The target is a TNase-like domain-containing protein from an Actinomycetes bacterium.

Target sequence: MIPIIVSSCLTLVSCTATRISSDAGGRILGTVTAVHDGDTLSVTIAGQEETIRLIGVDTPETVHPTKPVQCWGPEASSYTKSSFPPGTRVSLVRDVEARDRYGRFLAYVYRASDNLFLNMELVEQGWGRAYPYEPNTSLSTDFAGAEHLASTNQRGLWAHCQR

Starting binder: MSRRISRRERRRLLREIRRLLREIEESASEEVIRRLFAKEEKVRRKGIPLSDPLYQEKFFLPEEKEELERQ

Predicted starting complex, target first:
């Protein structure tokens, strides 16, 4: 007589990464007012305009006061401008540090209409590089994976720029 | 460059900002965000620049961060 092994019934893990739906913290609601660069935009939050620097991604520079315009920078900037035009509703999620030393608000940015994850989309499609910067590294493994995928599929800067 | 604010007042303001940042992790209501922005403006008006270590969490050692939280 063999005893019935009651296996833990919940072990069927469904790996889903279709949407970045984070419950790690509250979502800060805002409205885009301007895009300054591929990884930098202005958002009105609670009636106050804030400059947002995207966590985890670094797009090539276009408007830096001391750096030259870099390959694929105008393309990344155009993507962010066309995808997040002024008036776009967004949700922002912070990581550990809320502001950089320039006072820019540091966030993961999601488009409210469809939850498109701007930070990750920029890396995954080759408009920017993964940029792990302590202490805001909660998603750095995911960004590194997205960068690897963009590189091996020759997306954006990986097809058009030297390295 | 901070010139007009005591060390004790700086620690108090940092504690209040940190408390609001933790509250945002649980619920990012518009009211909490406005309180954060108002507190940040108060710090700015007291002459603390955004390059001040009070705004740069990543430059604090763990024990320094904990001390700032305690007073």
């Amino acid at each position: 007589m063999i005893p019935i092994i009651v296996s833990s019934c919940l072990t069927l893990v469904s790996c889903t990464a279709t949407r970045i739906s984070s419950d790690a913290g509250g979502r800060i609601l805002g409205t885009v007012t301007a895009v300054h660069d591929g990884d930098t935009l202005s958002v009105t939050i609670a009636g106050q305009e804030e400059t947002i620097r995207l966590i985890g991604v670094d797009t090539p520079e276009t408007v830096h006061p001391t750096k030259p315009v870099q390959c694929w920078g105008p393309e990344a900037s155009s993507y962010t401008k066309s995808s997040f035009p002024p008036g776009t509703r967004v949700s922002l999620v912070r990581d550990v540090e809320a502001r950089d030393r320039y006072g820019r608000f540091l966030a993961y940015v999601y488009r409210a209409s469809d939850n498109l994850f701007l930070n990750m989309e920029l890396v995954e499609q080759g408009w920017g590089r993964a940029y792990p910067y302590e202490p805001n590294t909660s998603l750095s493994t995911d960004f590194a994976g997205a960068e690897h995928l963009a590189s091996t599929n020759q997306r954006g800067l990986w097809a058009h720029c030297q390295r | 460059m901070s010139r007009r604010i005591s060390r004790r007042e700086r620690r108090r303001l940092l504690r209040e900002i940190r408390r609001l940042l933790r509250e945002i992790e649980e619920s990012a209501s518009e009211e909490v965000i406005r309180r954060l922005f108002a507190k940040e403006e108060k710090v700015r008006r007291k002459g603390i620049p955004l390059s001040d270590p009070l705004y740069q969490e990543k430059f604090f050692l763990p024990e320094e961060k904990e001390e700032l939280e305690r007073q």

All structures and effects described here come from computation rather than experiment.

## Trial 1

The complex formed with the binder bearing L21→I + I24→L is predicted to be looser than with the starting design. In helix 1, L21 rests against the target's R94 and A98, and I24 against its I28. Both replacements stay hydrophobic, yet the variant cannot be placed reliably, so side-chain shape may matter here.

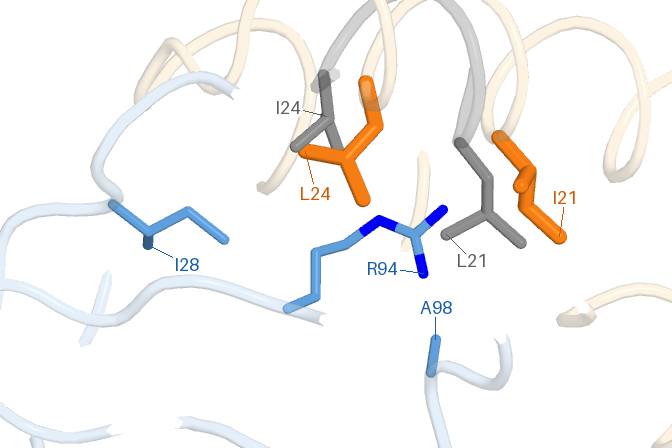
L21→I + I24→L overlaid on the earlier pose near target I28, R94 and A98, with old side chains gray, new ones orange and target residues blue. In every panel, a dashed line is a polar contact in that particular model; the text counts only contacts that most of the models share.

## Trial 2

E40→R + E57→S is evaluated for its effect on binding, and the prediction is unfavorable. E40, in helix 2, forms a salt bridge with the target's R99, while loop residue E57 only grazes its V96 and E97. No dependable pose emerges; arginine facing arginine is a plausible cause.

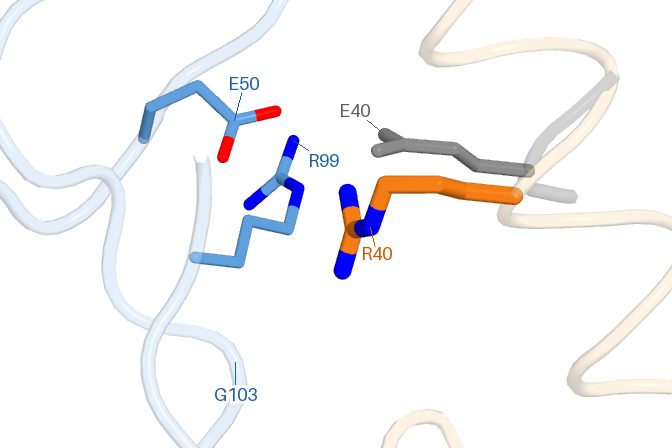
E40→R overlaid on the earlier pose near target E50, R99 and G103.

## Trial 3

Once L21→V + E57→P is introduced, the modelled interaction weakens. Valine has less reach toward the target's R94 and A98, and proline constrains the binder's loop. Either could contribute, but the variant's placement is too uncertain to tell.

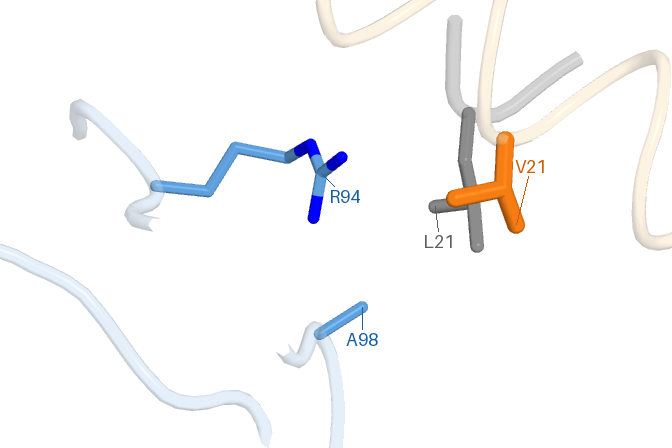
L21→V overlaid on the earlier pose near target R94 and A98.

## Trial 4

E40→L + L50→A yields a binder predicted to hold the target more loosely. Leucine cannot keep E40's salt bridge to the target's R99, and alanine shortens a loop residue that brushes its G103. The new contacts cannot be read with confidence.

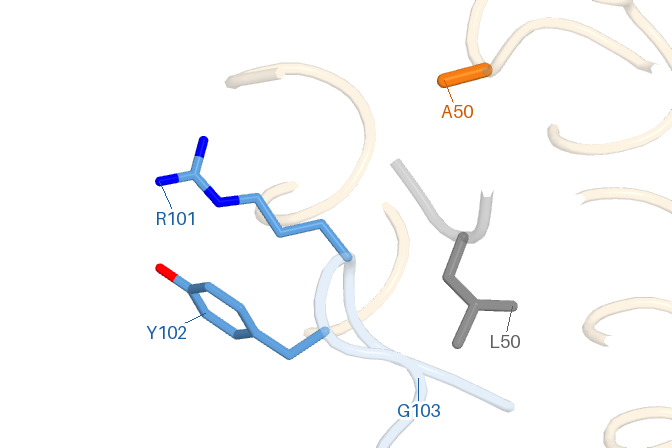
L50→A overlaid on the earlier pose near target R101, Y102 and G103.

## Trial 5

With I24→K + E57→L, the predicted complex is looser than with the working design, still the starting sequence. Lysine brings a charge to where I24 meets the target's hydrophobic I28, not far from its positive R94. This may be a poor match, though no trustworthy pose confirms it.

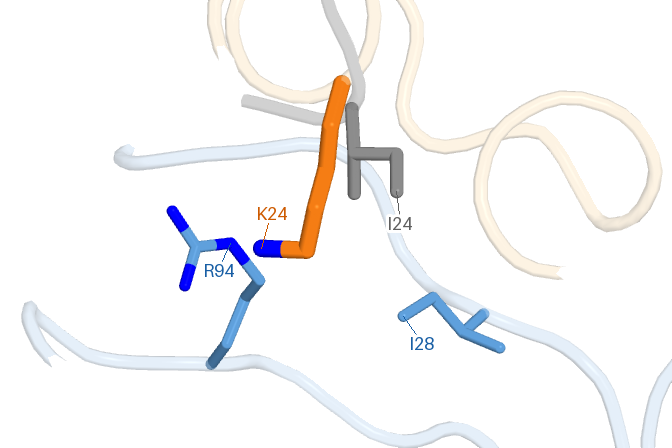
I24→K overlaid on the earlier pose near target I28 and R94.

## Trial 6

For A28→P + L50→I, the computed effect on binding is unfavorable. A28, in the loop after helix 1, lies against the target's G26 and I28. Proline restricts the backbone and may disturb that close approach, while isoleucine reshapes a marginal contact. The variant's position remains unresolved.

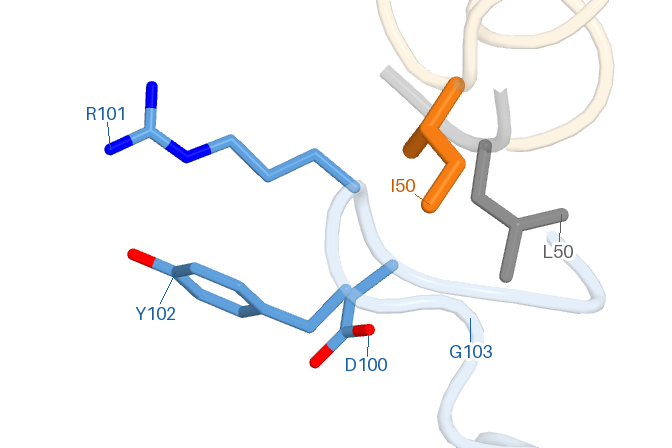
L50→I overlaid on the earlier pose near target D100, R101, Y102 and G103.

## Trial 7

Once L21→I + A28→I is in place, the interaction is expected to weaken. Both positions gain β-branched side chains, and no convincing arrangement is found. Isoleucine may be too bulky where alanine fits against the target's G26 and I28, but its effect is not isolated.

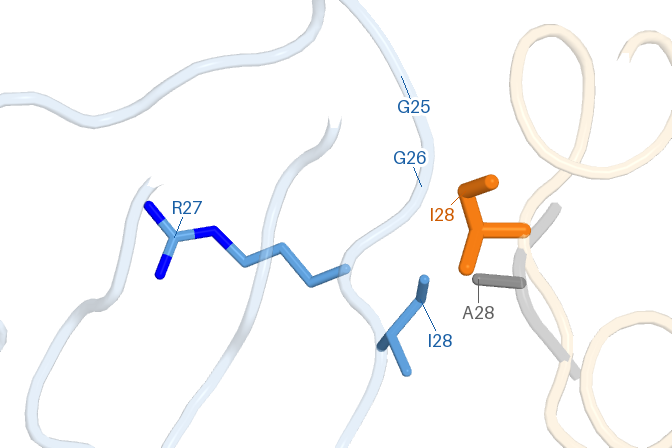
A28→I overlaid on the earlier pose near target G25, G26, R27 and I28.

## Trial 8

L21→M + Q56→K gives a looser binder in the prediction. Methionine trades leucine's compact shape for flexibility. Loop residue Q56 skims the target's E97, R99, D100 and R101, a mixed patch where lysine could meet both attraction and repulsion. Without a firm pose, the cause stays open.

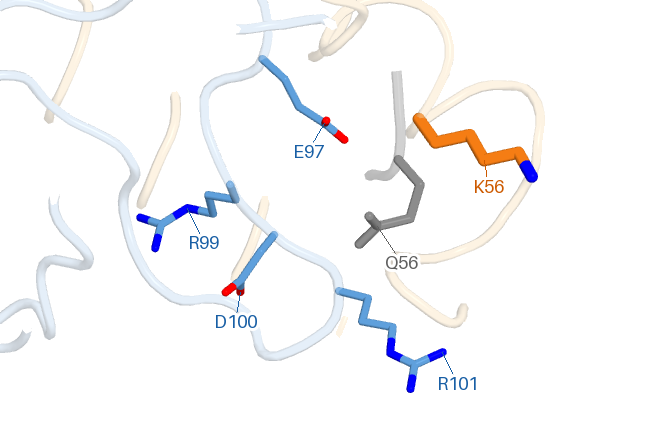
Q56→K overlaid on the earlier pose near target E97, R99, D100 and R101.

## Trial 9

The complex bearing Q56→E + E57→A is predicted to be looser than with the working design. The pair moves a negative charge one place along the binder's loop, near the target's E97. The original contacts are faint and the new ones undetermined, so they do not explain the result.

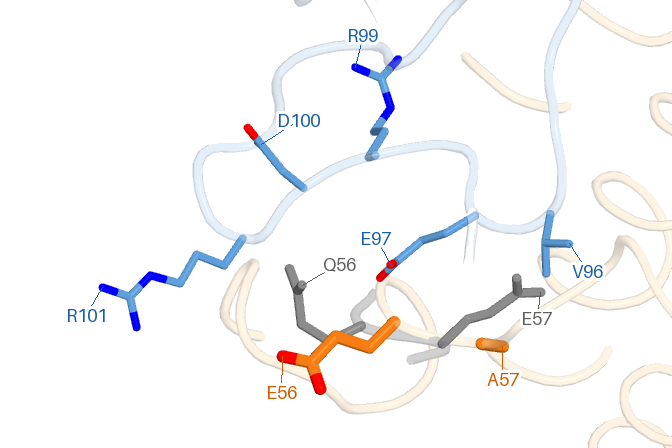
Q56→E + E57→A overlaid on the earlier pose near target V96, E97, R99, D100 and R101.

## Trial 10

The predicted verdict on A28→S + E30→D is unfavorable. Serine adds a hydroxyl beside the target's I28, and aspartate shortens the helix 2 residue that leans on its A46. Both reduce the nonpolar character of the contact, which may be why the binder finds no clear placement.

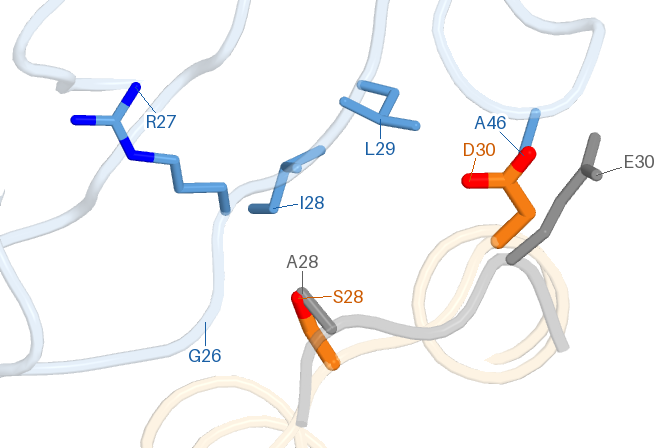
A28→S + E30→D overlaid on the earlier pose near target G26, I28 and A46.

## Trial 11

Once I33→T + E57→M is introduced, the computed interaction weakens. I33, in helix 2, nestles among the target's I28, I45 and A46. Smaller, polar threonine would probably cover this hydrophobic patch less well, although the variant's pose is uncertain and methionine may contribute.

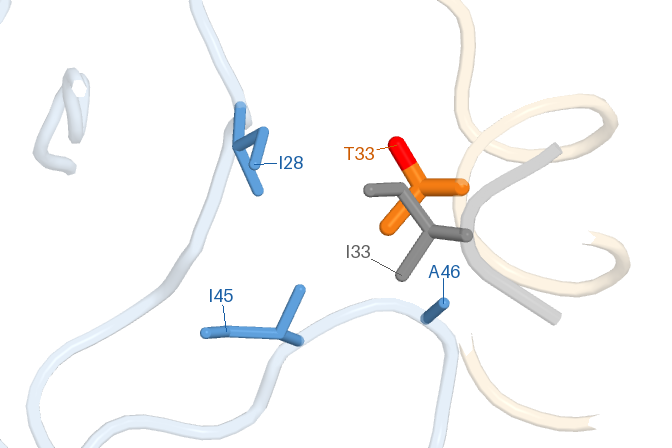
I33→T near target I28, I45 and A46.

## Trial 12

L21→Y + E40→D yields a binder predicted to be looser. Tyrosine puts a large ring beside the target's R94 and A98. Aspartate keeps E40's charge but may not reach the target's R99. No reliable structure distinguishes these possibilities.

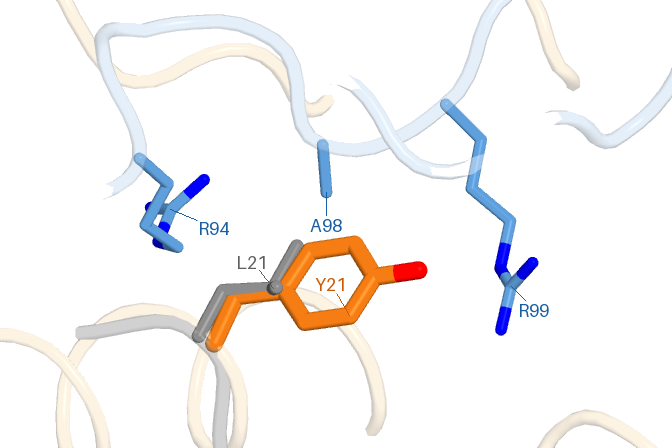
L21→Y overlaid on the earlier pose near target R94, A98 and R99.

## Trial 13

With E30→W + Q56→E, the modelled complex is looser than with the working design. Tryptophan greatly enlarges the side chain against the target's A46, and glutamate adds charge near its acidic E97 and D100. Crowding or repulsion is conceivable, but the placement is doubtful.

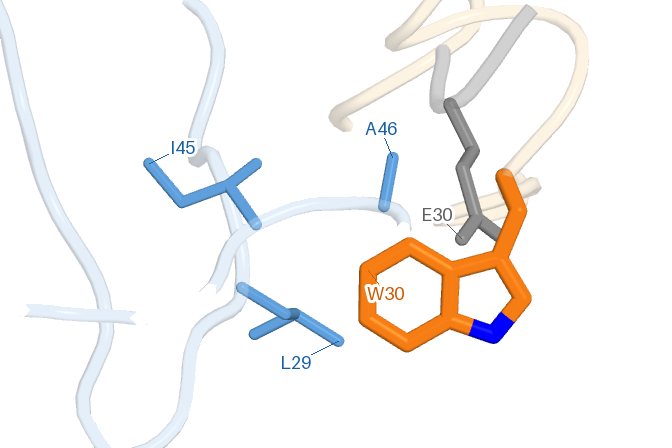
E30→W near target L29, I45 and A46.

## Trial 14

E25→D + S27→N is evaluated for its effect on binding, and the prediction is strongly favorable. At the end of helix 1, D25 keeps E25's salt bridge with the target's R94, though the backbone hydrogen bond to its G26 is no longer seen. N27 lightly meets the target's G25, where serine had no lasting contact, and the binder's L50 now rests on the target's R99.

Aspartate and asparagine both suit helix ends and turns, so the pair may seat this segment better. Neither can be credited alone, and both enter the working design.

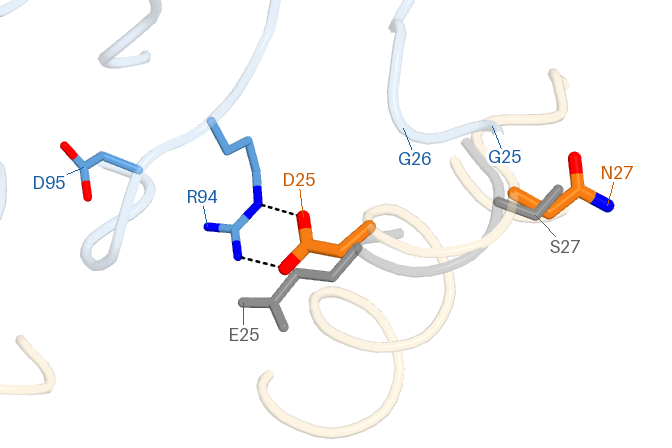
E25→D + S27→N near target G25, G26, R94 and D95.

## Trial 15

Once L21→Q + L50→E is introduced, the predicted interaction weakens sharply. Polar side chains replace leucines that lie against the target's R94, A98 and R99, and the pose becomes unreliable. Glutamate might seem suited to the target's R99, but arginine also offers a hydrocarbon stem, and losing contact with such stems may be costly.

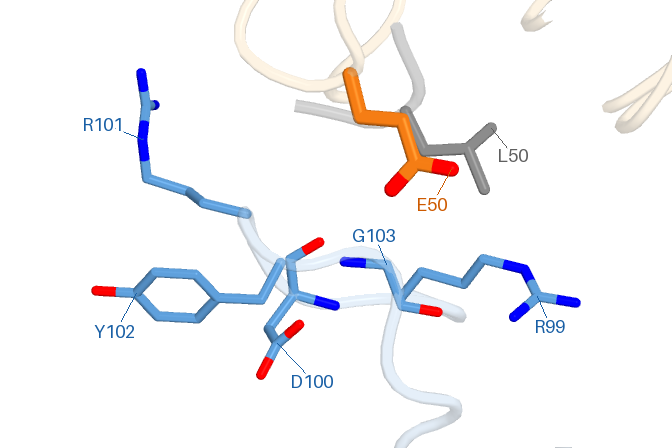
L50→E overlaid on the earlier pose near target R99, D100, R101 and G103.

## Trial 16

L36→F + E57→D yields a binder predicted to be tighter. In helix 2, F36 just reaches the target's R99 and F105, where leucine made no persistent contact. D57 retains a hydrogen bond from its backbone to the target's E97, but loses packing against V96 and E97 and brings like charges close together.

The binder shifts, and its R34 gains a hydrogen bond to the backbone of the target's A46. The benefit may come from this reseating rather than from either side chain's own contacts. Both replacements are carried forward.

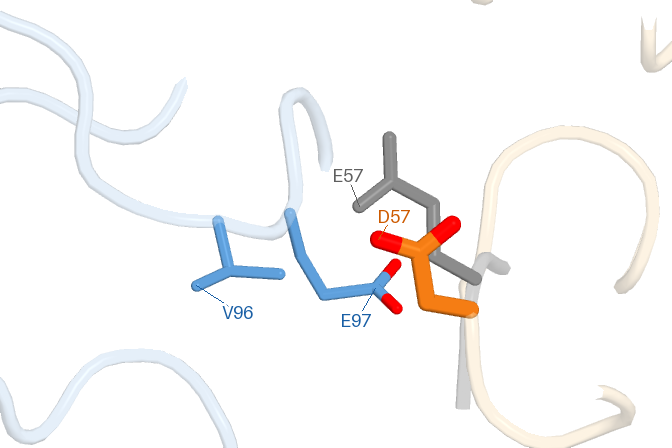
E57→D near target V96 and E97.

## Trial 17

The complex bearing L21→D + D57→K is predicted to be much looser than with the working design. Locally, both look attractive: D21 forms a salt bridge and a backbone hydrogen bond with the target's R94, while K57 removes the like-charge pairing and lies against its E97 and P135.

However, L21's packing on the target's R94 and A98 disappears. As the binder moves, its I24 meets the target's R94, but its L50 leaves R99. The added polar contacts apparently fail to repay the lost leucine packing.

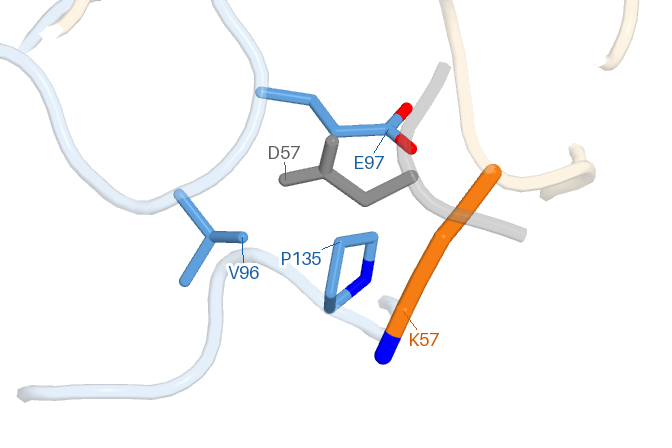
D57→K near target V96, E97 and P135.

## Trial 18

For L21→Y + E26→K, the computed effect on binding is unfavorable. Y21 keeps leucine's partners, extends to the target's E97 and F105, and hydrogen-bonds through its backbone to R94. Of E26's glancing contacts with the target's G25 and G26, K26 keeps only the first. The pose shifts, pressing the binder's D25 against the target's R94. The broader contacts do not explain the decline, which could arise from the shift or the charge reversal.

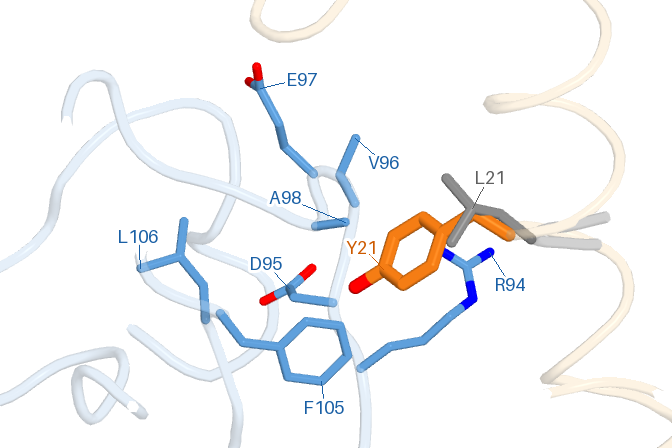
L21→Y near target R94, E97, A98 and F105.

## Trial 19

Once R7→E + K39→Q is introduced, the modelled interaction strengthens. Neither position, in helices 1 and 2 respectively, holds a sustained target contact before or after. The pose shifts, and the binder's Q56 loses a hydrogen bond to the backbone of the target's R99, so contacts do not account for the gain. Reducing the binder's positive charge may help it approach an arginine-rich surface. Both replacements are kept.

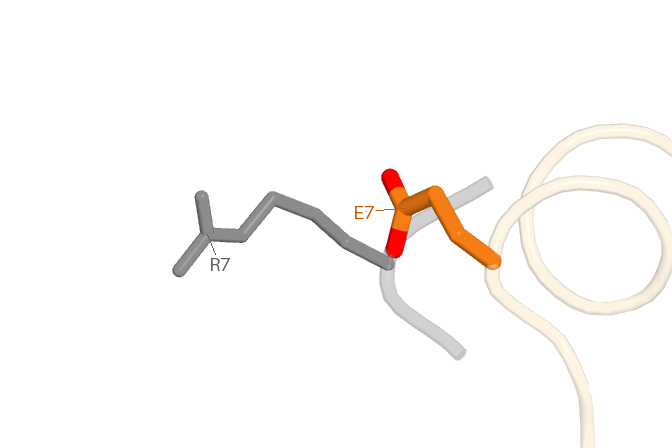
R7→E, with no target residue close enough to be drawn.

## What the predictions favor

The best design carries R7→E + E25→D + S27→N + L36→F + K39→Q + E57→D. It is predicted to bind far better than the start, with a confidently modelled interface.

Final binder: MSRRISERERRRLLREIRRLLREIDENASEEVIRRFFAQEEKVRRKGIPLSDPLYQDKFFLPEEKEELERQ

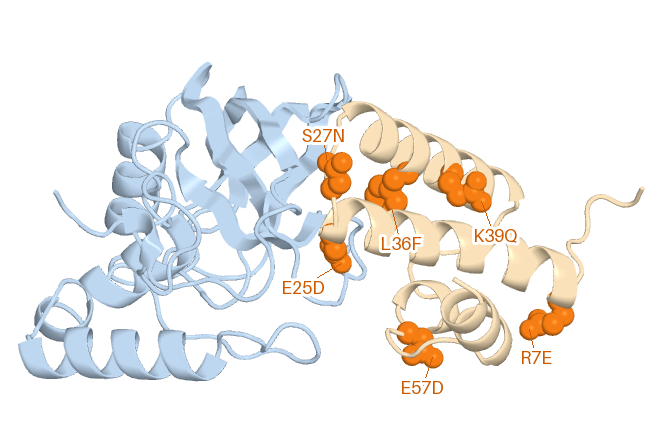
The final complex, with the target pale blue, the binder pale orange and side chains that differ from the start as orange spheres.

The predictions favor hydrophobic cover for the target's I28, I45 and A46, supplied by the binder's I24, A28 and I33. Alongside, the binder's F37 lies on the target's I45, Q48 and E50, and its E30 and R34 meet A46, with R34 hydrogen-bonding to the backbone.

The target's glycine loop suits a close backbone approach. In the final model, the binder's D25 hydrogen-bonds to the main chain of the target's G26, and its N27 and small A28 to that of G25.

The target's arginines favor both charge pairing and packing. The binder's D25 and E40 form salt bridges with R94 and R99 respectively, while its L21 covers R94 and A98. Its Q56 adds contact with the target's E97.

Because all replacements come in pairs, individual preferences remain inferences. The predictions argue against replacing L21, even with a similar residue, against polar side chains at binder positions 24 and 33, against enlarging A28, and against shortening E40 or removing its charge. They also caution against adding positive charge, or giving up established packing for an extra salt bridge.